Researcher: The target is a bacterial cupin domain protein: MKTARLDDMVKGWFIGNFDPSLAKTEDVEVAVKRYDRGDSEARHFHKIATEYTVVVQGRIRMNGVEYGAGDIIVMEPGEATDFECLENDSVNVVVKIPGARNDKYMGIARQE

The starting binder is a nanobody, numbered sequentially along its chain: ELQLVESGGGLVQAGGSLTVSCAASGFLDDFLTTGWSRQAPGKERELVAAISHDGDTNYADTVKGRFTISRDNAKNTLYLQMNSLKPEDTAMYYCAAERMDEGGGGDEVKIYWGQGTQVTVSG

Predicted structure:
Amino acid sequence: MKTARLDDMVKGWFIGNFDPSLAKTEDVEVAVKRYDRGDSEARHFHKIATEYTVVVQGRIRMNGVEYGAGDIIVMEPGEATDFECLENDSVNVVVKIPGARNDKYMGIARQE
Amino acid sequence: ELQLVESGGGLVQAGGSLTVSCAASGFLDDFLTTGWSRQAPGKERELVAAISHDGDTNYADTVKGRFTISRDNAKNTLYLQMNSLKPEDTAMYYCAAERMDEGGGGDEVKIYWGQGTQVTVSG
Repeated sequence: MKTARLDDMVKGWFIGNFDPSLAKTEDVEVAVKRYDRGDSEARHFHKIATEYTVVVQGRIRMNGVEYGAGDIIVMEPGEATDFECLENDSVNVVVKIPGARNDKYMGIARQE
Repeated sequence: ELQLVESGGGLVQAGGSLTVSCAASGFLDDFLTTGWSRQAPGKERELVAAISHDGDTNYADTVKGRFTISRDNAKNTLYLQMNSLKPEDTAMYYCAAERMDEGGGGDEVKIYWGQGTQVTVSG
């Protein structure tokens, strides 16, 4: 049995081809990500990976649509998405299949 | 550290053209995406144009058909050709580059910004 803490992972990523990782693989990337109100990500897309976002708690906006707990958003390769967190302590699970590296496009973020 | 230095800004008449350049101290080939953002007085910084490492481009709707982004990897220079300029294009133009962060998943990037070059469109 192997154990770890999410707080020791880089930005919640705990499976994939990076360090630290509990399972080094190119097949998938998995994270649990925590956000506070106002956190955002600029519009981007992937050419290889499908991204699954599960809202565990809180509220987010993606592409102008609000989502809450229990919602699952699937972004296919080529689909552009943005992100804004609407509620403190929002939690998402993110799964990317495959775990493609260098697969982010158009993602120049706003100045914080 | 990577440095990005913009140049080529200035005053231009409405309907005119201007090219801004961004010189990088490192290799542009090492970046996922490079591009231009602008900030007008009293407004938020907005993406203008981006070019990915494989050559794909994206433009804000407000500049499509008028602006062209390109990069010359041999010279480590990013360009923005701005045609048919309008007074509303007046802004500080910032070069940006994104590279993969060393930790975390494939969406985790580190962003480098230049100091900006002013473009003023009169008329």

Modeller: The structures and outcomes here are all computed rather than measured, so read every effect on binding as a prediction.

Researcher: What happens to affinity for the target when E98M is introduced into the binder?

Modeller: Predicted affinity rises sharply. In the binder's CDR3, E98 has no steady partner, whereas M98 rests against target K104, Y105 and M106. A flexible, nonpolar side chain probably suits that patch better than a carboxylate, which is costly to bury. The pose also shifts, adding hydrogen bonds from binder T33 to the target's M106 backbone and from the binder's G105 backbone to target R101. This variant becomes the reference.

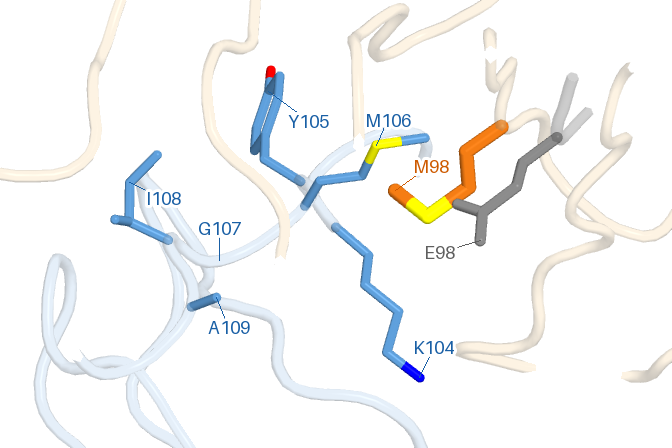
E98M beside target K104, Y105 and M106, with the old side chain gray, the new one orange and target residues blue. In every panel, a dashed line is a polar contact in that particular model; a bond that most other predictions lack is treated as absent in the text.

Researcher: Does the G105E variant hold on to the target more tightly?

Modeller: Seemingly not; its predicted grip loosens greatly. In the reference, this CDR3 glycine hydrogen-bonds through its backbone to target R101. The variant cannot be placed reliably, so its contacts are unknown, but the loop may need glycine's flexibility or small size.

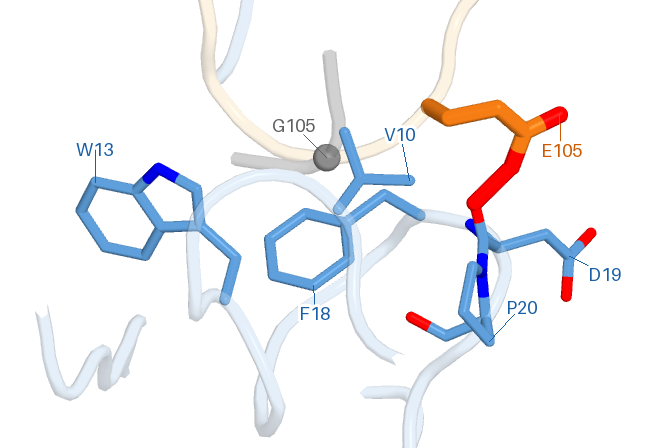
G105E with target V10, W13 and F18.

Researcher: Assess whether E108Y damages binding to the target.

Modeller: It does; modelled binding suffers badly. E108 in CDR3 forms salt bridges with target K11 and K33 and a hydrogen bond with target W13. No dependable pose emerges with tyrosine, which is bulkier and lacks the negative charge those lysines presumably favor.

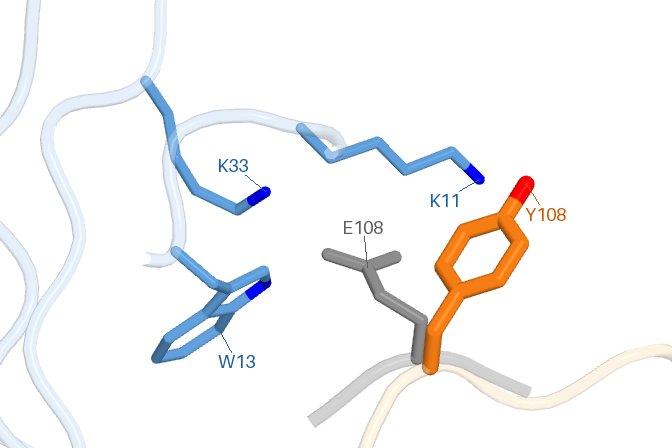
E108Y laid onto the reference pose, with target K11, W13 and K33.

Researcher: Before I put D107L on the order sheet, tell me: does it hurt binding?

Modeller: Yes, predicted binding suffers severely. D107 in CDR3 forms salt bridges with target K96 and K104, hydrogen-bonds to target H46 and lies against target W13. The leucine variant's placement is uncertain, but a hydrocarbon side chain cannot supply those polar interactions, which may explain the loss.

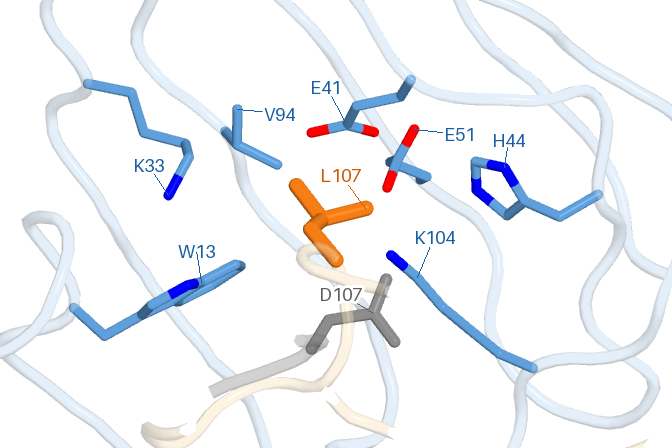
D107L with target W13, K33, E51 and K104.

Researcher: What happens to affinity with A96Q?

Modeller: Computed affinity falls. At the base of CDR3, alanine and glutamine both touch target M106, but other contacts disappear, including binder L47 against target G107 and binder D107 against target W13. The longer, polar side chain may disturb the surrounding fit.

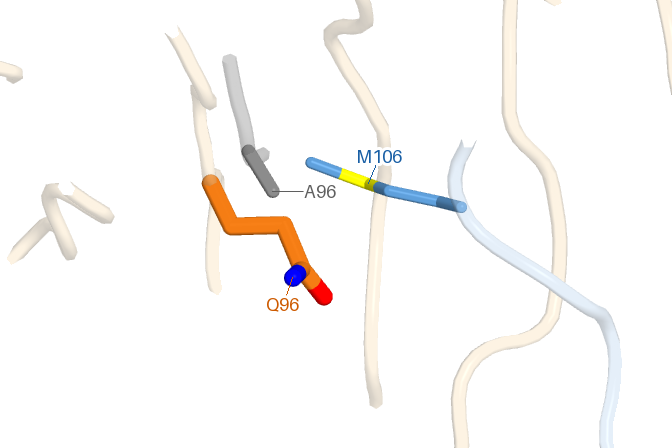
A96Q with target M106.

Researcher: Does the D56A variant grip the target more tightly?

Modeller: Seemingly not; its modelled grip loosens. D56 in CDR2 makes a salt bridge with target K47, which alanine only grazes. Losing that charge pair is the likely cost, though some CDR3 contacts change too.

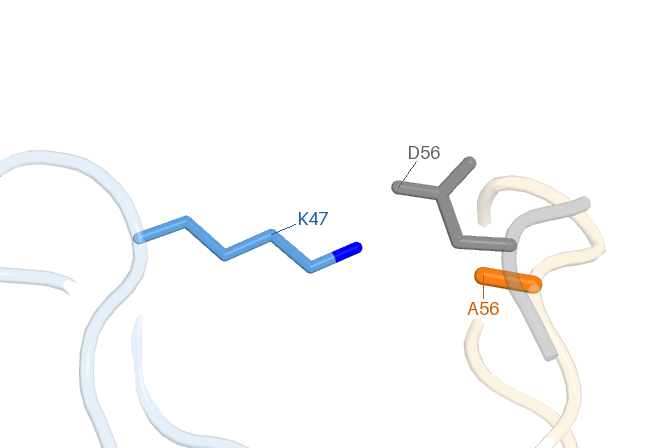
D56A with target K47.

Researcher: Assess whether M98L damages binding.

Modeller: It does; binding is predicted to suffer. The binder's methionine spans target K104, Y105 and M106, while leucine reaches only M106. Being hydrophobic is apparently not the whole requirement, and methionine's longer, unbranched chain seems to fit better. The reference keeps M98.

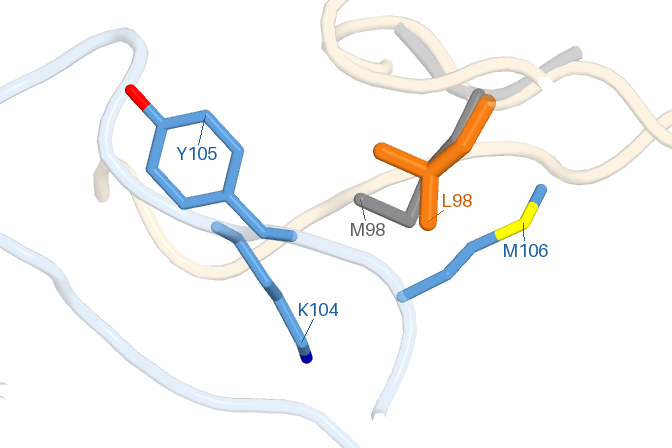
M98L with target K104, Y105 and M106.

Researcher: Before I order D107S, does it hurt binding?

Modeller: Yes, computed binding weakens. Serine keeps this CDR3 position's backbone hydrogen bond to target K104 and still touches target K96. It gives up the salt bridges to those lysines and the hydrogen bond to target H46, suggesting that a short, neutral side chain cannot stand in for aspartate.

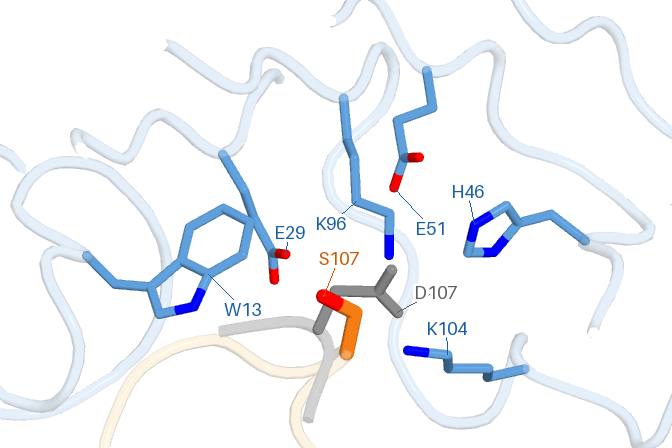
D107S with target H46, K96 and K104.

Researcher: What happens to affinity when D54I is introduced?

Modeller: Predicted affinity falls. D54 in CDR2 pairs with target K47, whereas isoleucine finds no lasting contact. Binder T33 also loses its hydrogen bond to the target's M106 backbone. Together with D56A, this suggests that both aspartates near the lysine contribute.

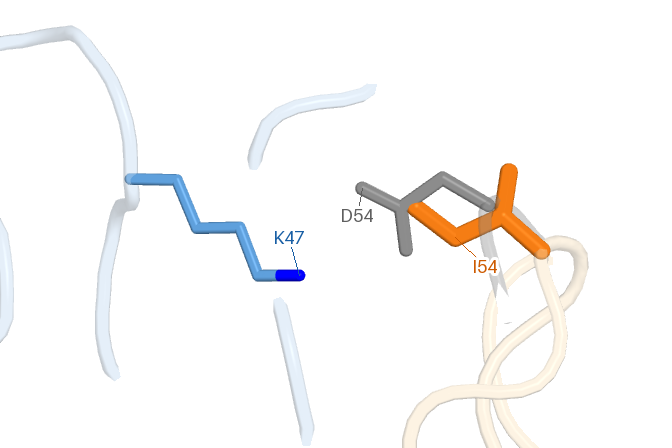
D54I with target K47.

Researcher: Does the D107E variant hold on more tightly?

Modeller: Seemingly not; its grip is expected to loosen. Glutamate preserves the salt bridges to target K96 and K104 and the hydrogen bond to target H46, so its own contacts do not explain the decline. Its extra length may nudge CDR3, since the loop's backbone hydrogen bonds rearrange and binder A96 leaves target M106.

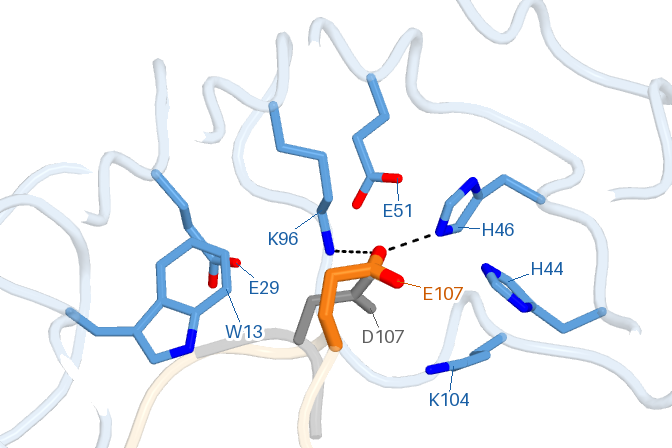
D107E with target W13, H46, K96 and K104.

Researcher: Assess whether G104W damages binding.

Modeller: It does; predicted binding drops steeply. G104 in CDR3 only brushes target V10, K11 and W13. Tryptophan settles against V10, while binder G105 loses its hydrogen bond to target R101. That bond also disappears in milder cases, so it cannot explain the size of the drop. The loop may need a shape that glycine adopts more easily.

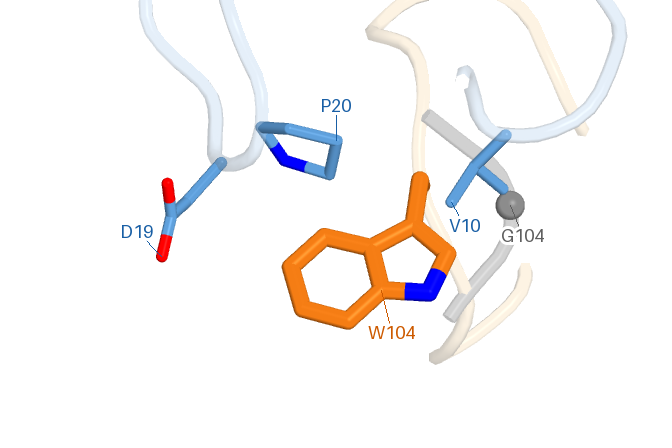
G104W with target V10, D19 and P20.

Researcher: Before T33L goes on the order sheet, does it hurt binding?

Modeller: Yes, modelled binding suffers. T33 in CDR1 sits against target M106 and hydrogen-bonds to its backbone. Leucine makes no stable contact, and the binder adopts a different pose. Threonine's compact shape and hydroxyl group probably help seat the binder.

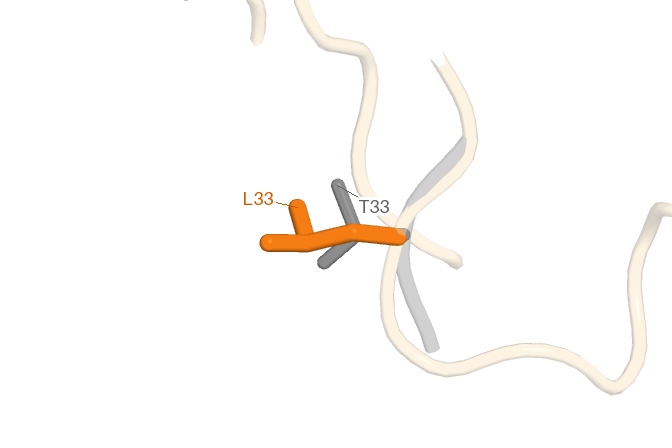
T33L with the old binder laid onto the new pose and no target residue near enough to draw.

Researcher: What does D107N do to affinity?

Modeller: Computed affinity falls. In place of aspartate's salt bridges to target K96 and K104, asparagine hydrogen-bonds to the target backbone at A100 and N102. The side chains are similar in size, which points to charge as important at this CDR3 position.

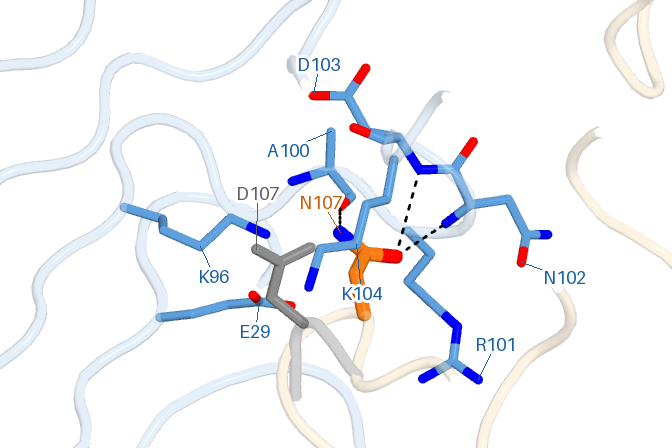
D107N with target K96, A100, N102 and K104.

Researcher: Does the V109Q variant hold the target more tightly?

Modeller: Seemingly not; its predicted grip is far looser. V109 in CDR3 leans on target K104, and the glutamine variant has no trustworthy pose. A compact, nonpolar residue may suit the hydrocarbon stretch of that lysine better than a long amide does.

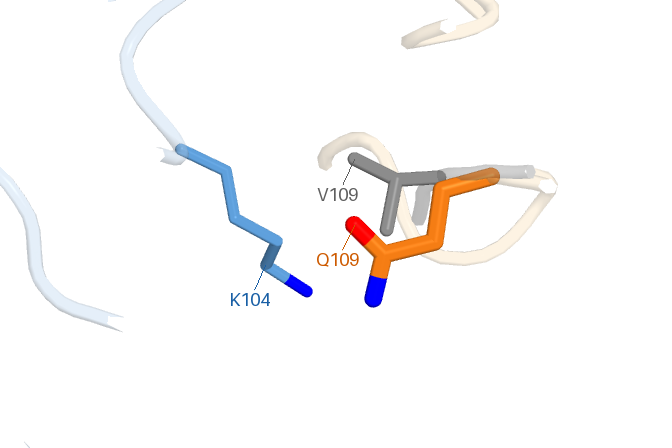
V109Q with target K104.

Researcher: Assess whether N58D damages binding.

Modeller: It doesn't; predicted binding improves. Aspartate keeps this CDR2 position's contact with target I108 and adds a salt bridge to target R110. Gaining a complementary charge with little change in shape apparently outweighs the lost contact between binder L47 and target G107. The reference is now E98M/N58D.

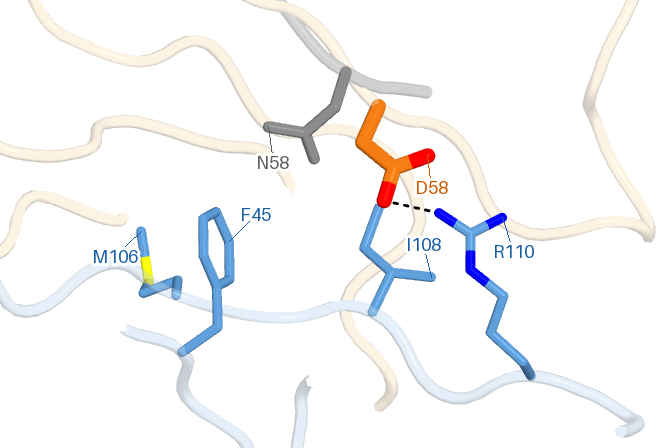
N58D with target I108 and R110.

Researcher: Before I order S52Y, tell me: does it hurt binding?

Modeller: No, it is actually predicted to help. S52 in CDR2 touches only target Y105. Tyrosine also reaches target F45 and K47 and hydrogen-bonds to the target's M106 backbone, so its ring and hydroxyl both seem useful. Elsewhere, binder M100 meets target K104, and binder framework residue W113 meets target M106. The reference becomes E98M/N58D/S52Y.

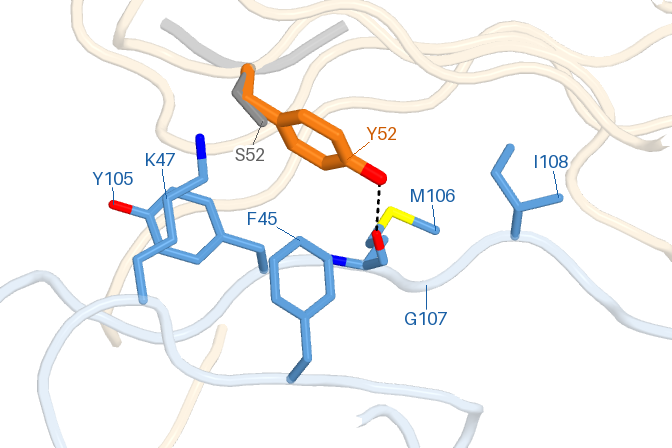
S52Y with target F45, K47, Y105 and M106.

Researcher: What happens to affinity when L32F is introduced?

Modeller: Modelled affinity falls sharply. L32 in CDR1 nestles against target N102 and Y105, while phenylalanine has no consistent partner. The pose shifts: binder H53 gains contact with target N102, but binder T33 loses target M106 and binder Y52 loses target K47. The rigid ring may not fit where leucine does.

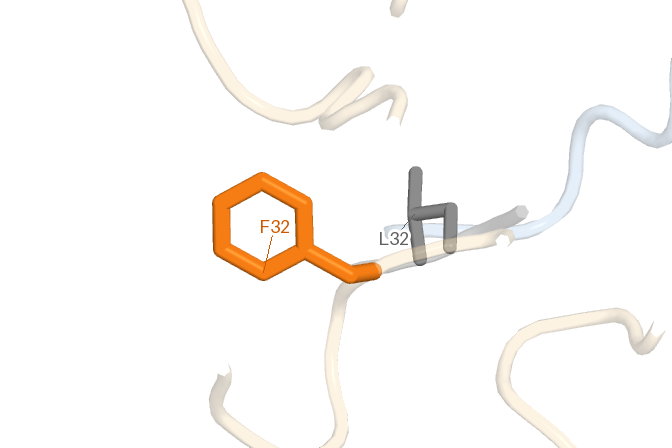
L32F with the old binder laid onto the new pose and no target residue near enough to draw.

Researcher: Does D107N tighten the hold when made in the current reference?

Modeller: Seemingly not; the predicted grip loosens greatly. Asparagine touches target W13 and hydrogen-bonds to target E29, but the salt bridges to target K96 and K104 and the hydrogen bond to target H46 are gone. Its partners differ from those in the earlier D107N variant, yet the missing charge is again the likely cause.

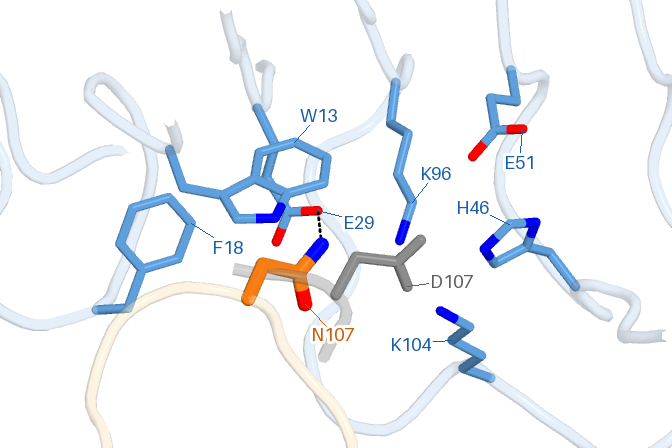
D107N with target W13, E29, H46, K96 and K104.

Researcher: Which design is best overall?

Modeller: E98M/N58D/S52Y, which is predicted to bind far better than the start: ELQLVESGGGLVQAGGSLTVSCAASGFLDDFLTTGWSRQAPGKERELVAAIYHDGDTDYADTVKGRFTISRDNAKNTLYLQMNSLKPEDTAMYYCAAMRMDEGGGGDEVKIYWGQGTQVTVSG

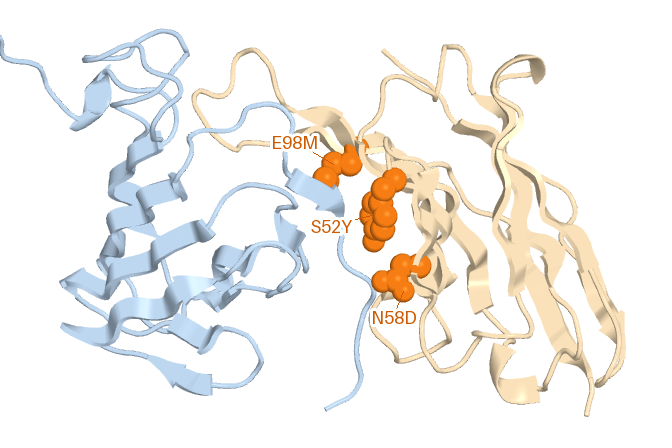
The whole final complex, with the target pale blue, the binder pale orange and the substituted side chains Y52, D58 and M98 as orange spheres.

Researcher: What does this target want from a binder?

Modeller: The predictions favor close packing around the target's K104, Y105 and M106. On the binder, that means a flexible methionine at 98, tyrosine at 52, leucine at 32, and compact side chains at T33, A96 and V109, with T33 and Y52 also hydrogen-bonding to the target backbone.

They also favor acidic binder residues facing the target's positive charges: D54 and D56 toward K47, D58 toward R110, E108 toward K33 and K11, and D107 toward K96 and K104. Binder position 107 prefers aspartate to leucine, serine, asparagine and even glutamate, despite the like charges of target E29 and E51 nearby.

The predictions argue against removing those binder charges, replacing G104 or G105 with large side chains, or adding bulk at 32, 33, 96 or 109. Extra bulk is favored at binder position 52, where it reaches new target surface while keeping the existing contact.